A binder for this site has to cover greasy side chains that lie uncomfortably close to charged ones. The target, a GreA/GreB C-terminal domain-containing transcription elongation factor from Falsihalocynthiibacter arcticus, displays phenylalanines, a leucine, an isoleucine and valines among several acids. Burying the hydrophobic groups is favorable, but taking water away from a carboxylate is costly unless a new partner is supplied.

Target sequence: MALRVSIILLYRRCRFFSGKFVVAFGAEVDVMAEDDTRRTFRIVGEDEADPAHGLIAPYSPLGDALLSAELGSIVEWRKPAGTVDLVIVAIRFP

Starting design, a 90-residue minibinder: SKYEVLELNLSSGRKIKIGGEKGLPEGILSQLSQLPPDLSQEEKYEAMLQIVKNRKEREKRKLFKKFLQVVIEEIEEEKKEYLEEKAANQ

Here is the predicted structure of the unmutated complex.
């Protein structure tokens, strides 16, 4: 069920979604860790993956954690050295 | 719905999104809807910032406080751009 509200204030219009704004294939995602580190990742096809440059495959540990995750939600990145919690602070579809 | 998004559509065409679990974006929208209709545009930016800052101060989850801080910074940048554009158009 979607709830939409239009407010004509300083900002022309405010909308409220009761739906999903989520990470999907092809999305560019900004995340933030507890140490204030902010990183950008893009979810790309396996043939385009380049983790050193933030291009991650959907089935990698990070890709899997990010897919379908919601703006403002917290995900776990399972790294060999341990788990890091990340908050999704931006989602863009270039 | 467990997840909600408030989308602010700015006159510049920019969109600021405030996402979160049930009730959080709706609570912010409710406070925005109660603002006096005769506020100046600058006063509306300041009120919106105060609403989000107050919500951030009550938040106990460290990472979600950081998300709210990012939202605050986005609104501050838009306010700054508005004021610069207003000054340039005199």
């Amino acid at each position: 069920m979607a709830l939409r509200v239009s407010i004509i204030l300083l900002y022309r219009r405010c909308r409220f979604f009761s739906g999903k704004f989520v990470v999907a294939f092809g999305a560019e995602v900004d995340v933030m860790a507890e140490d204030d580190t902010r990183r950008t990742f893009r979810i790309v096809g396996e043939d385009e993956a380049d983790p050193a440059h933030g291009l991650i495959a959907p089935y990698s540990p990070l890709g899997d954690a990010l897919l379908s995750a919601e703006l403002g939600s917290i995900v776990e990145w399972r790294k060999p050295a341990g788990t890091v919690d990340l908050v999704i602070v931006a989602i863009r579809f270039p | 719905s467990k997840y909600e998004v408030l989308e602010l559509n700015l006159s510049s065409g920019r969109k600021i999104k405030i996402g979160g679990e049930k009730g959080l974006p709706e609570g912010i929208l409710s406070q925005l809807s109660q603002l006096p209709p005769d506020l100046s545009q600058e006063e509306k930016y300041e009120a919106m910032l105060q609403i989000v800052k107050n919500r951030k101060e009550r938040e106990k989850r460290k990472l979600f406080k950081k998300f709210l801080q990012v939202v605050i910074e986005e609104i501050e940048e838009e306010k700054k751009e508005y004021l610069e554009e207003k000054a340039a158009n005199q």

Every structure here is predicted, and every verdict on binding comes from scoring those modelled interfaces, with nothing measured.

The starting binder meets the target in three places. Its first strand makes backbone hydrogen bonds to the target's Arg13, Arg15 and Phe17. Its first two helices touch the target's N-terminal stretch, while its third helix presents Leu63, Lys66, Phe67 and Val70 to the target's strands and nearby loops. All mutations are in the binder, and each mutant is compared with the parent sequence, meaning the best design up to that point.

The first mutant combines G19N and L63D. Gly19 grazes the target's Leu71 and Gly72, and Leu63 rests on its Ala33, Glu34, Ile74, Asp85 and Val87. Predicted affinity decreases, and no reliable pose emerges. An aspartate would bring negative charge into a partly hydrophobic patch already flanked by two acids, a plausible cause, though Asn19 may contribute.

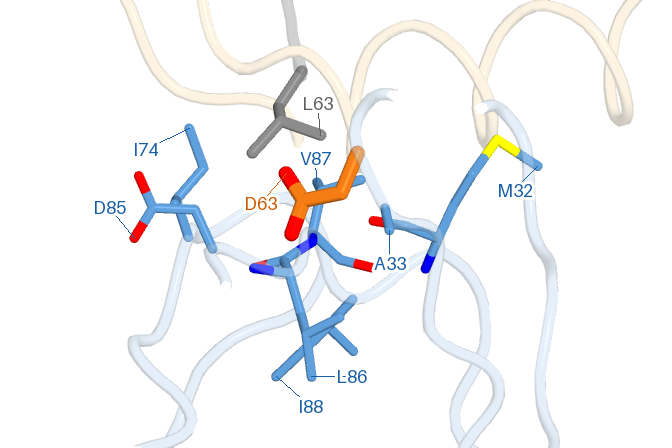
L63D overlaid on the parent's pose near target Ala33, Ile74, Asp85 and Val87, with the old side chain gray, the new one orange and target residues blue. In every panel, a dashed line is a polar contact in that particular model; the text goes by what most predictions agree on, which may be fewer bonds.

Next come L29F, Y45R and L63I. Leu29 touches the target's Ile7 and Phe16, Tyr45 touches its Leu10, and Leu63 occupies the patch just described. This mutant ranks worse and cannot be placed with confidence. Isoleucine keeps position 63 hydrophobic, so shape may matter there too, but the other mutations also disturb contacts.

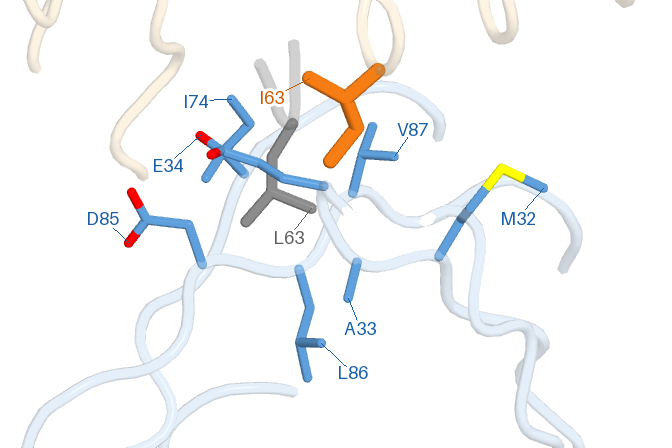
L63I with target Ala33, Glu34, Ile74, Asp85 and Val87.

L6V and S11P alter two marginal contacts: Leu6 brushes the target's Arg15 and Phe16, and Ser11 its Leu10, Tyr11 and Arg12. Computed binding goes up, and both mutations enter the parent sequence. In a shifted pose, Val6 leans on target Arg15 and Pro11 has no lasting contact. The binder's Ser1 gains a hydrogen bond to Glu70, its Tyr3 reaches Gly72, and its Leu29 trades Ile7 for Tyr11. Valine suits strands and proline stiffens loops, so the benefit may lie in the binder's own shape.

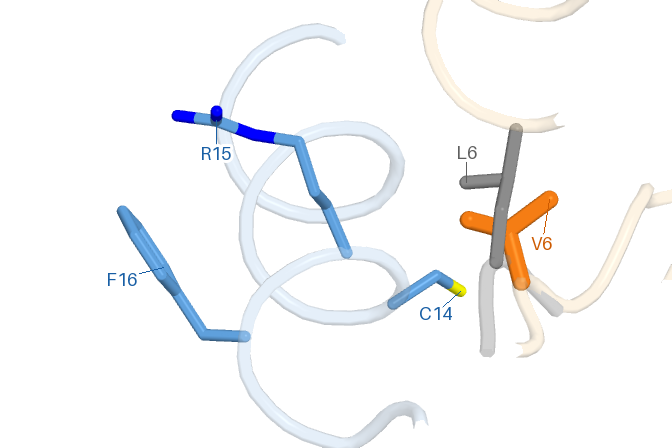
L6V beside target Cys14, Arg15 and Phe16.

Of the residues replaced by L49I, F64R and E78D, only Phe64 has a steady partner, now the target's Ile74. The mutant scores above the parent, and all three mutations are carried forward. Arg64 merely skims Ile74, the other two stay off the interface, and the binder's Tyr3 loses its contact with Gly72. The contacts do not explain the gain.

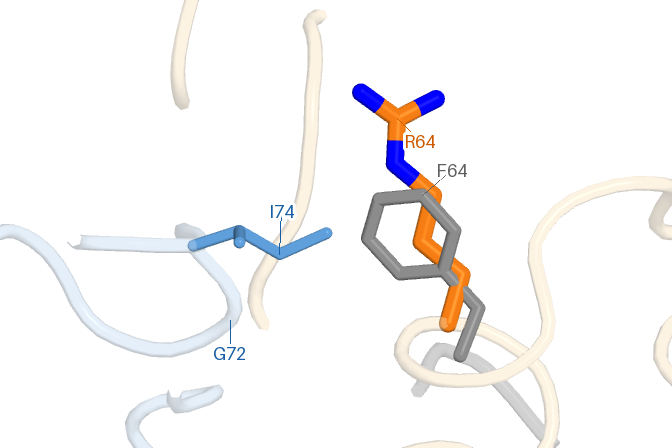
F64R next to target Gly72 and Ile74.

V6L, R61Q and R64N restore the original leucine and remove two arginines. Val6 has no steady partner in the current parent, and both arginines lightly touch the target's Ile74. Predicted affinity decreases sharply, leaving no dependable pose. Losing two positive charges near an acidic surface could be responsible, as could reversing the strand mutation.

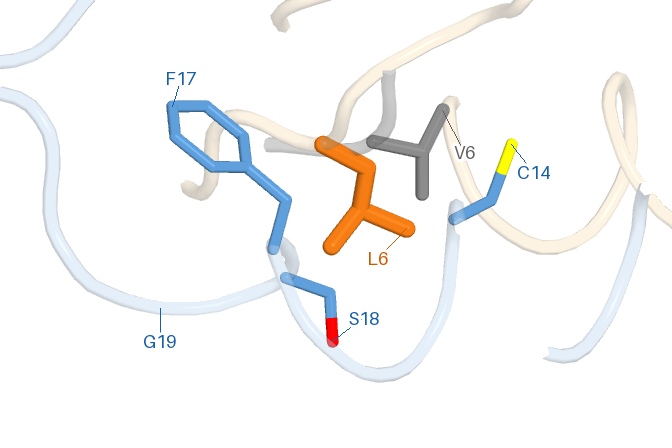
V6L overlaid on the parent's pose, with target Cys14, Phe17, Ser18 and Gly19.

In the mutant with K17T, G19K and L29I, Lys17 starts out against the target's Phe17 and Phe21, Gly19 just reaches Leu71 and Gly72, and Leu29 lies on Tyr11 and Cys14. The result is far inferior by the score, with no trustworthy placement. A long lysine may not fit where glycine approaches the target, and threonine may cover the aromatic rings poorly.

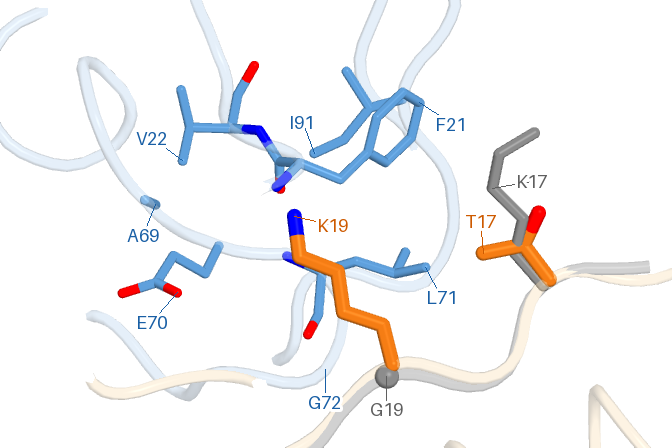
K17T and G19K overlaid on the parent's pose near target Phe21, Glu70, Leu71 and Gly72.

L29Q and R64M replace the leucine on target Tyr11 and Cys14 and the arginine at the edge of Ile74. Computed binding goes down. Met64 does settle against Ile74, but Gln29 finds no steady partner, and the binder's Val5 leaves target Phe17 as the pose moves. The new contact apparently cannot make up for the lost packing or charge.

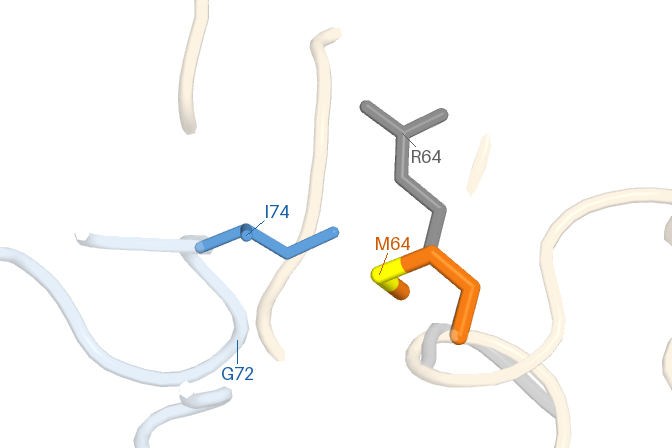
R64M with target Gly72 and Ile74.

L8G removes a side chain that touches the target's Cys14, and its companion R64F returns phenylalanine to the spot beside Ile74. The pair ranks far worse. The binder adopts a different pose, with Phe64 on Ile74 and Gly8 out of contact. Phe64 was present in earlier parents, so suspicion falls more on glycine, which tends to destabilize strands.

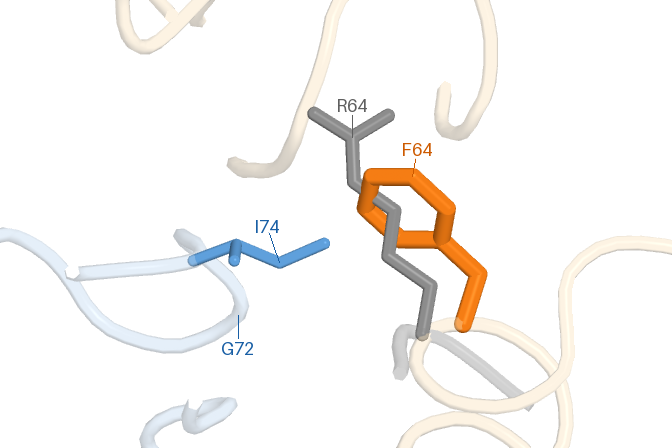
R64F beside target Gly72 and Ile74.

S33F, R61V and F67T are tried together. Ser33 contacts the target's Tyr11, Arg61 grazes Ile74, and Phe67 spans Leu71, Gly72 and Val89. This mutant scores far below the parent and yields no convincing complex. Threonine is probably too small and polar to cover what the ring covered, although that mutation is not tested alone.

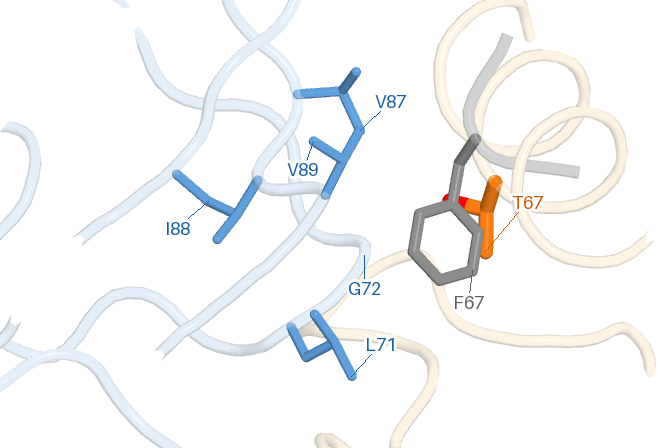
F67T overlaid on the parent's pose, with target Leu71, Gly72 and Val89.

V6W enlarges a residue with no steady target partner, while K17T shortens the one lying on the target's Phe17 and Phe21. Predicted affinity decreases steeply, and the placement is uncertain. Both mutants containing Thr17 have now fared badly, which suggests a poor fit, but the bulky tryptophan is an equally reasonable suspect.

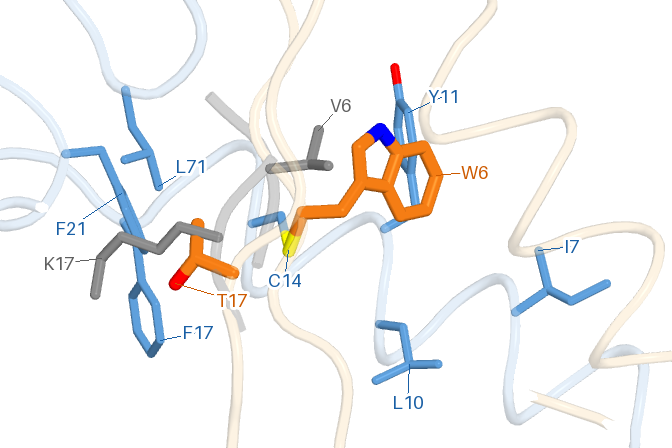
V6W and K17T among target Tyr11, Cys14, Phe17 and Phe21.

With L8M and G20A, the changes are chemically modest. Leu8 touches the target's Cys14, and Gly20 sits just within reach of Leu71 and Gly72. Computed binding goes down a long way. Met8 has no stable contact and Ala20 only brushes Leu71. In the shifted pose the binder's Lys62 picks up Glu34, but its Val5 loses Phe17 and its Leu29 loses Cys14. Either mutation might disturb how the binder's strands sit against the target.

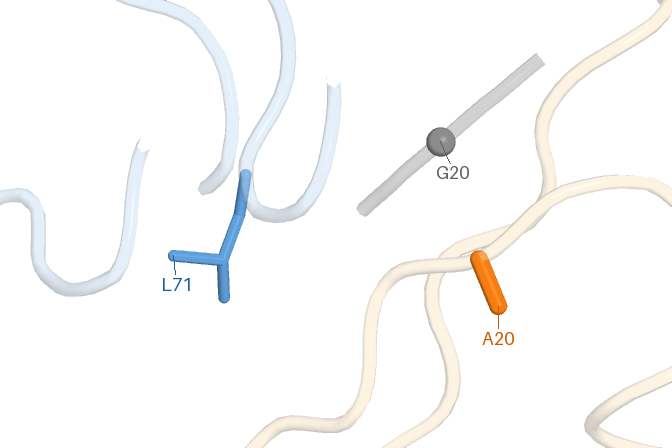
G20A next to target Leu71.

K17P, P25V and R55Q change the lysine on target Phe17 and Phe21, plus two residues that currently lack steady contacts. The mutant is far superior by the score and becomes the parent sequence. Pro17 nestles against Phe21 and Leu71, while Val25 and Gln55 stay off the target. The pose shifts: the binder's Tyr3 gains hydrogen bonds to the backbone of Leu71 and Ser73, and its Glu7 forms a salt bridge with Lys20. Val5 gives up target Phe17, and Leu29 gives up Cys14. Proline's compact, nonpolar ring may help seat the strands in this arrangement, though the credit belongs to the three mutations jointly.

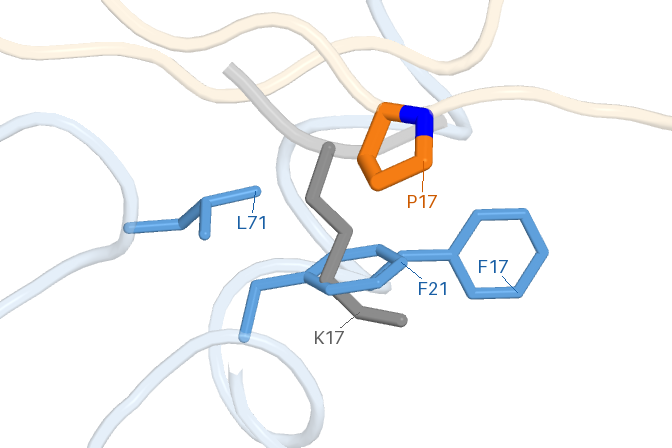
K17P with target Phe17, Phe21 and Leu71.

K22F and Q34Y put aromatic rings at positions with no steady contact, and F67N takes away the ring on the target's Leu71, Gly72 and Val89. The combination ranks far worse, without a credible pose. As with threonine earlier, a small polar residue at 67 probably leaves this hydrophobic surface poorly covered.

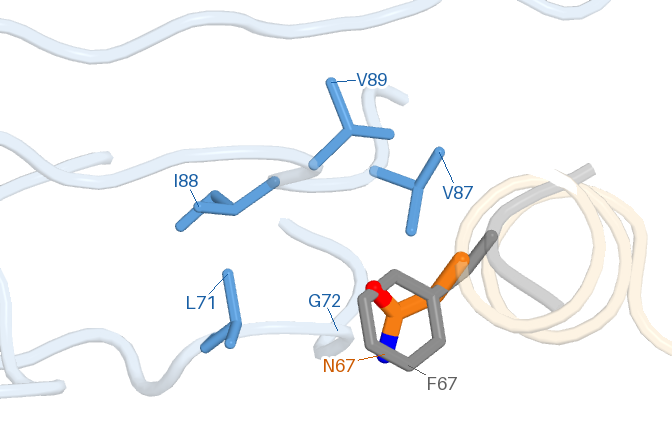
F67N overlaid on the parent's pose near target Leu71, Gly72 and Val89.

The next pair is E4Q and R61E. Glu4 is barely in contact with the target's Glu70, whereas Arg61 in this parent lies on Ile74 and forms a salt bridge with Asp85. Predicted affinity decreases greatly. Gln4 has no steady partner, and the binder's Arg64 moves onto Ile74 as the pose shifts. Glu61 still touches Ile74, but the salt bridge is gone and its carboxylate sits near target Glu34. Exchanging attraction for repulsion is the likeliest explanation.

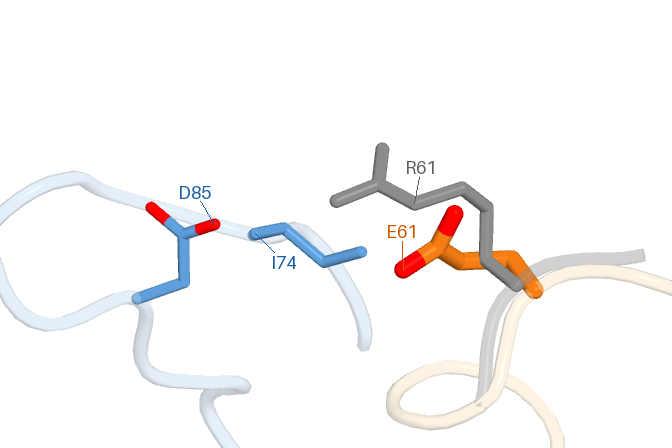
R61E beside target Ile74 and Asp85.

E7Y, K66N and V70E each replace an interface residue. Glu7 pairs with the target's Lys20 and touches Phe21, Lys66 lies along Glu34 and pairs with Asp36, and Val70 rests on Val89. The mutant scores far below the parent, and its pose is unresolved. Removing two salt bridges while aiming an acid at a valine offers several possible causes that cannot be separated.

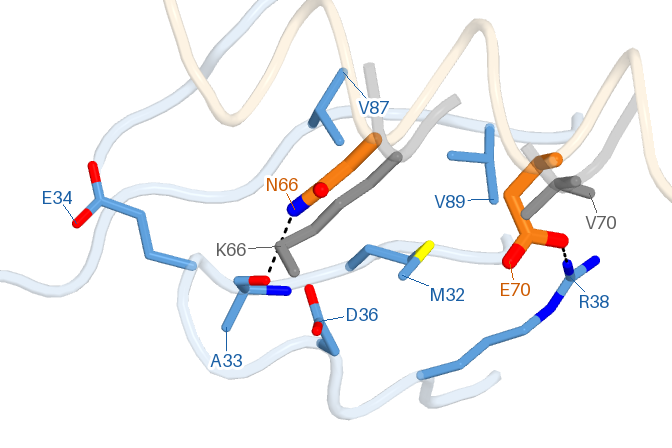
K66N and V70E among target Met32, Glu34, Asp36 and Val89.

Another mutant carries E4K, E26Y and K66Q. Glu4 skims target Glu70, Glu26 has no lasting partner, and Lys66 holds its contacts with Glu34 and Asp36. Computed binding goes down markedly. Lys4 and Tyr26 make no steady contact, yet Gln66 looks well connected, touching Met32 and Glu34 and hydrogen bonding to Asp36 and the backbone of Ala33 and Glu34. The binder's Val25 and Leu29 also reach Phe21, and its Leu32 reaches Tyr11. However, the shifted Tyr3 loses Glu70 and its bonds to Leu71 and Ser73. Those losses, with that of the salt bridge, seem to outweigh the additions.

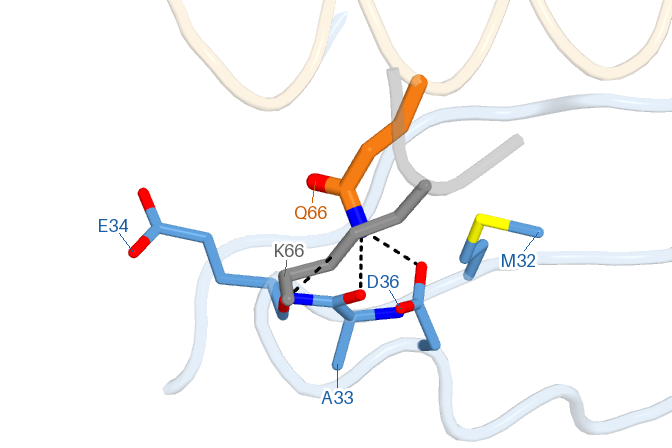
K66Q with target Met32, Ala33, Glu34 and Asp36.

V6W is tried on this parent alongside K22S and Q55K. Val6 grazes the target's Cys14, and the other two have no steady contacts. The outcome is much inferior by the score. Trp6 reaches target Arg12, Ser22 and Lys55 stay clear, and the binder's Val5 regains Phe17. Again the pose moves and Tyr3 loses Glu70 and the same backbone bonds, suggesting that the strand has been drawn away from a more valuable attachment.

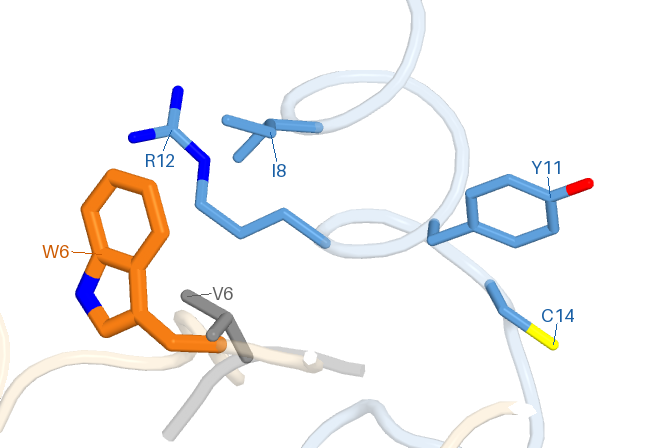
V6W near target Ile8, Tyr11, Arg12 and Cys14.

Y3Q comes paired with L29Y. Tyr3 lies against the target's Glu70, Leu71 and Ser73 and hydrogen bonds to the backbone of Leu71, Gly72 and Ser73, while Leu29 now has no steady partner. This mutant ranks far worse. Neither new residue holds a contact, and in the shifted pose the binder's Glu7 loses both Lys20 and Phe21. Glutamine can form hydrogen bonds, but it probably cannot replace tyrosine's reach and flat packing surface.

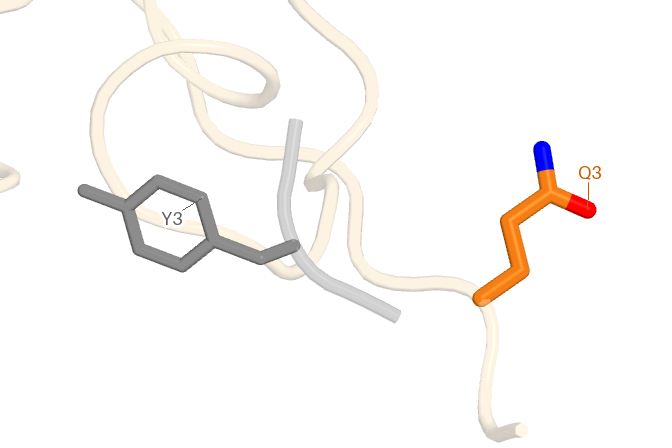
Y3Q with the old binder overlaid on the new pose, where no target residue is near enough to be drawn.

The best design overall is the parent established by K17P, P25V and R55Q, which also retains L6V, S11P, L49I, F64R and E78D. It ranks far better than the start, and its interface is predicted with confidence.

Final design: SKYEVVELNLPSGRKIPIGGEKGLVEGILSQLSQLPPDLSQEEKYEAMIQIVKNQKEREKRKLRKKFLQVVIEEIEEDKKEYLEEKAANQ

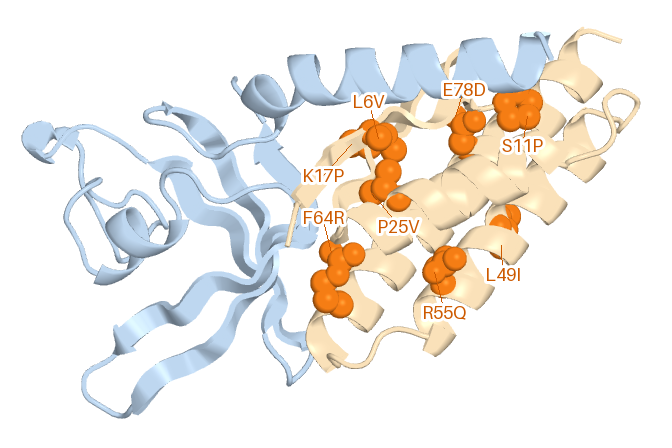
The final complex, with the target pale blue, the binder pale orange and side chains that differ from the start as orange spheres.

The predictions favor a binder that holds this target with both its strands and its third helix, although the grouped mutations leave each position's share an inference. On the strands, the preferred arrangement has tyrosine at 3, bonded to the target backbone from Leu71 to Ser73. Compact nonpolar residues, Val5 and Pro17, cover target Phe21, and an acid at 7 pairs with target Lys20.

On the helix, the models favor hydrophobic side chains: leucine at 63 on the target's Ile74 and Val87, a large ring at 67 over Leu71, Gly72 and Val89, and valine at 70 against Val89. Long basic residues border them, with the binder's Arg61 pairing with Asp85, Lys66 pairing with Asp36, and Arg64 hydrogen bonding to the backbone of Gly72.

The predictions argue against acids at binder positions 61, 63 and 70, small polar residues at 67, tryptophan at 6, and crowding the glycines at 19 and 20. Above all, they give little reward for extra contacts that come at the cost of Tyr3's hold on the target backbone.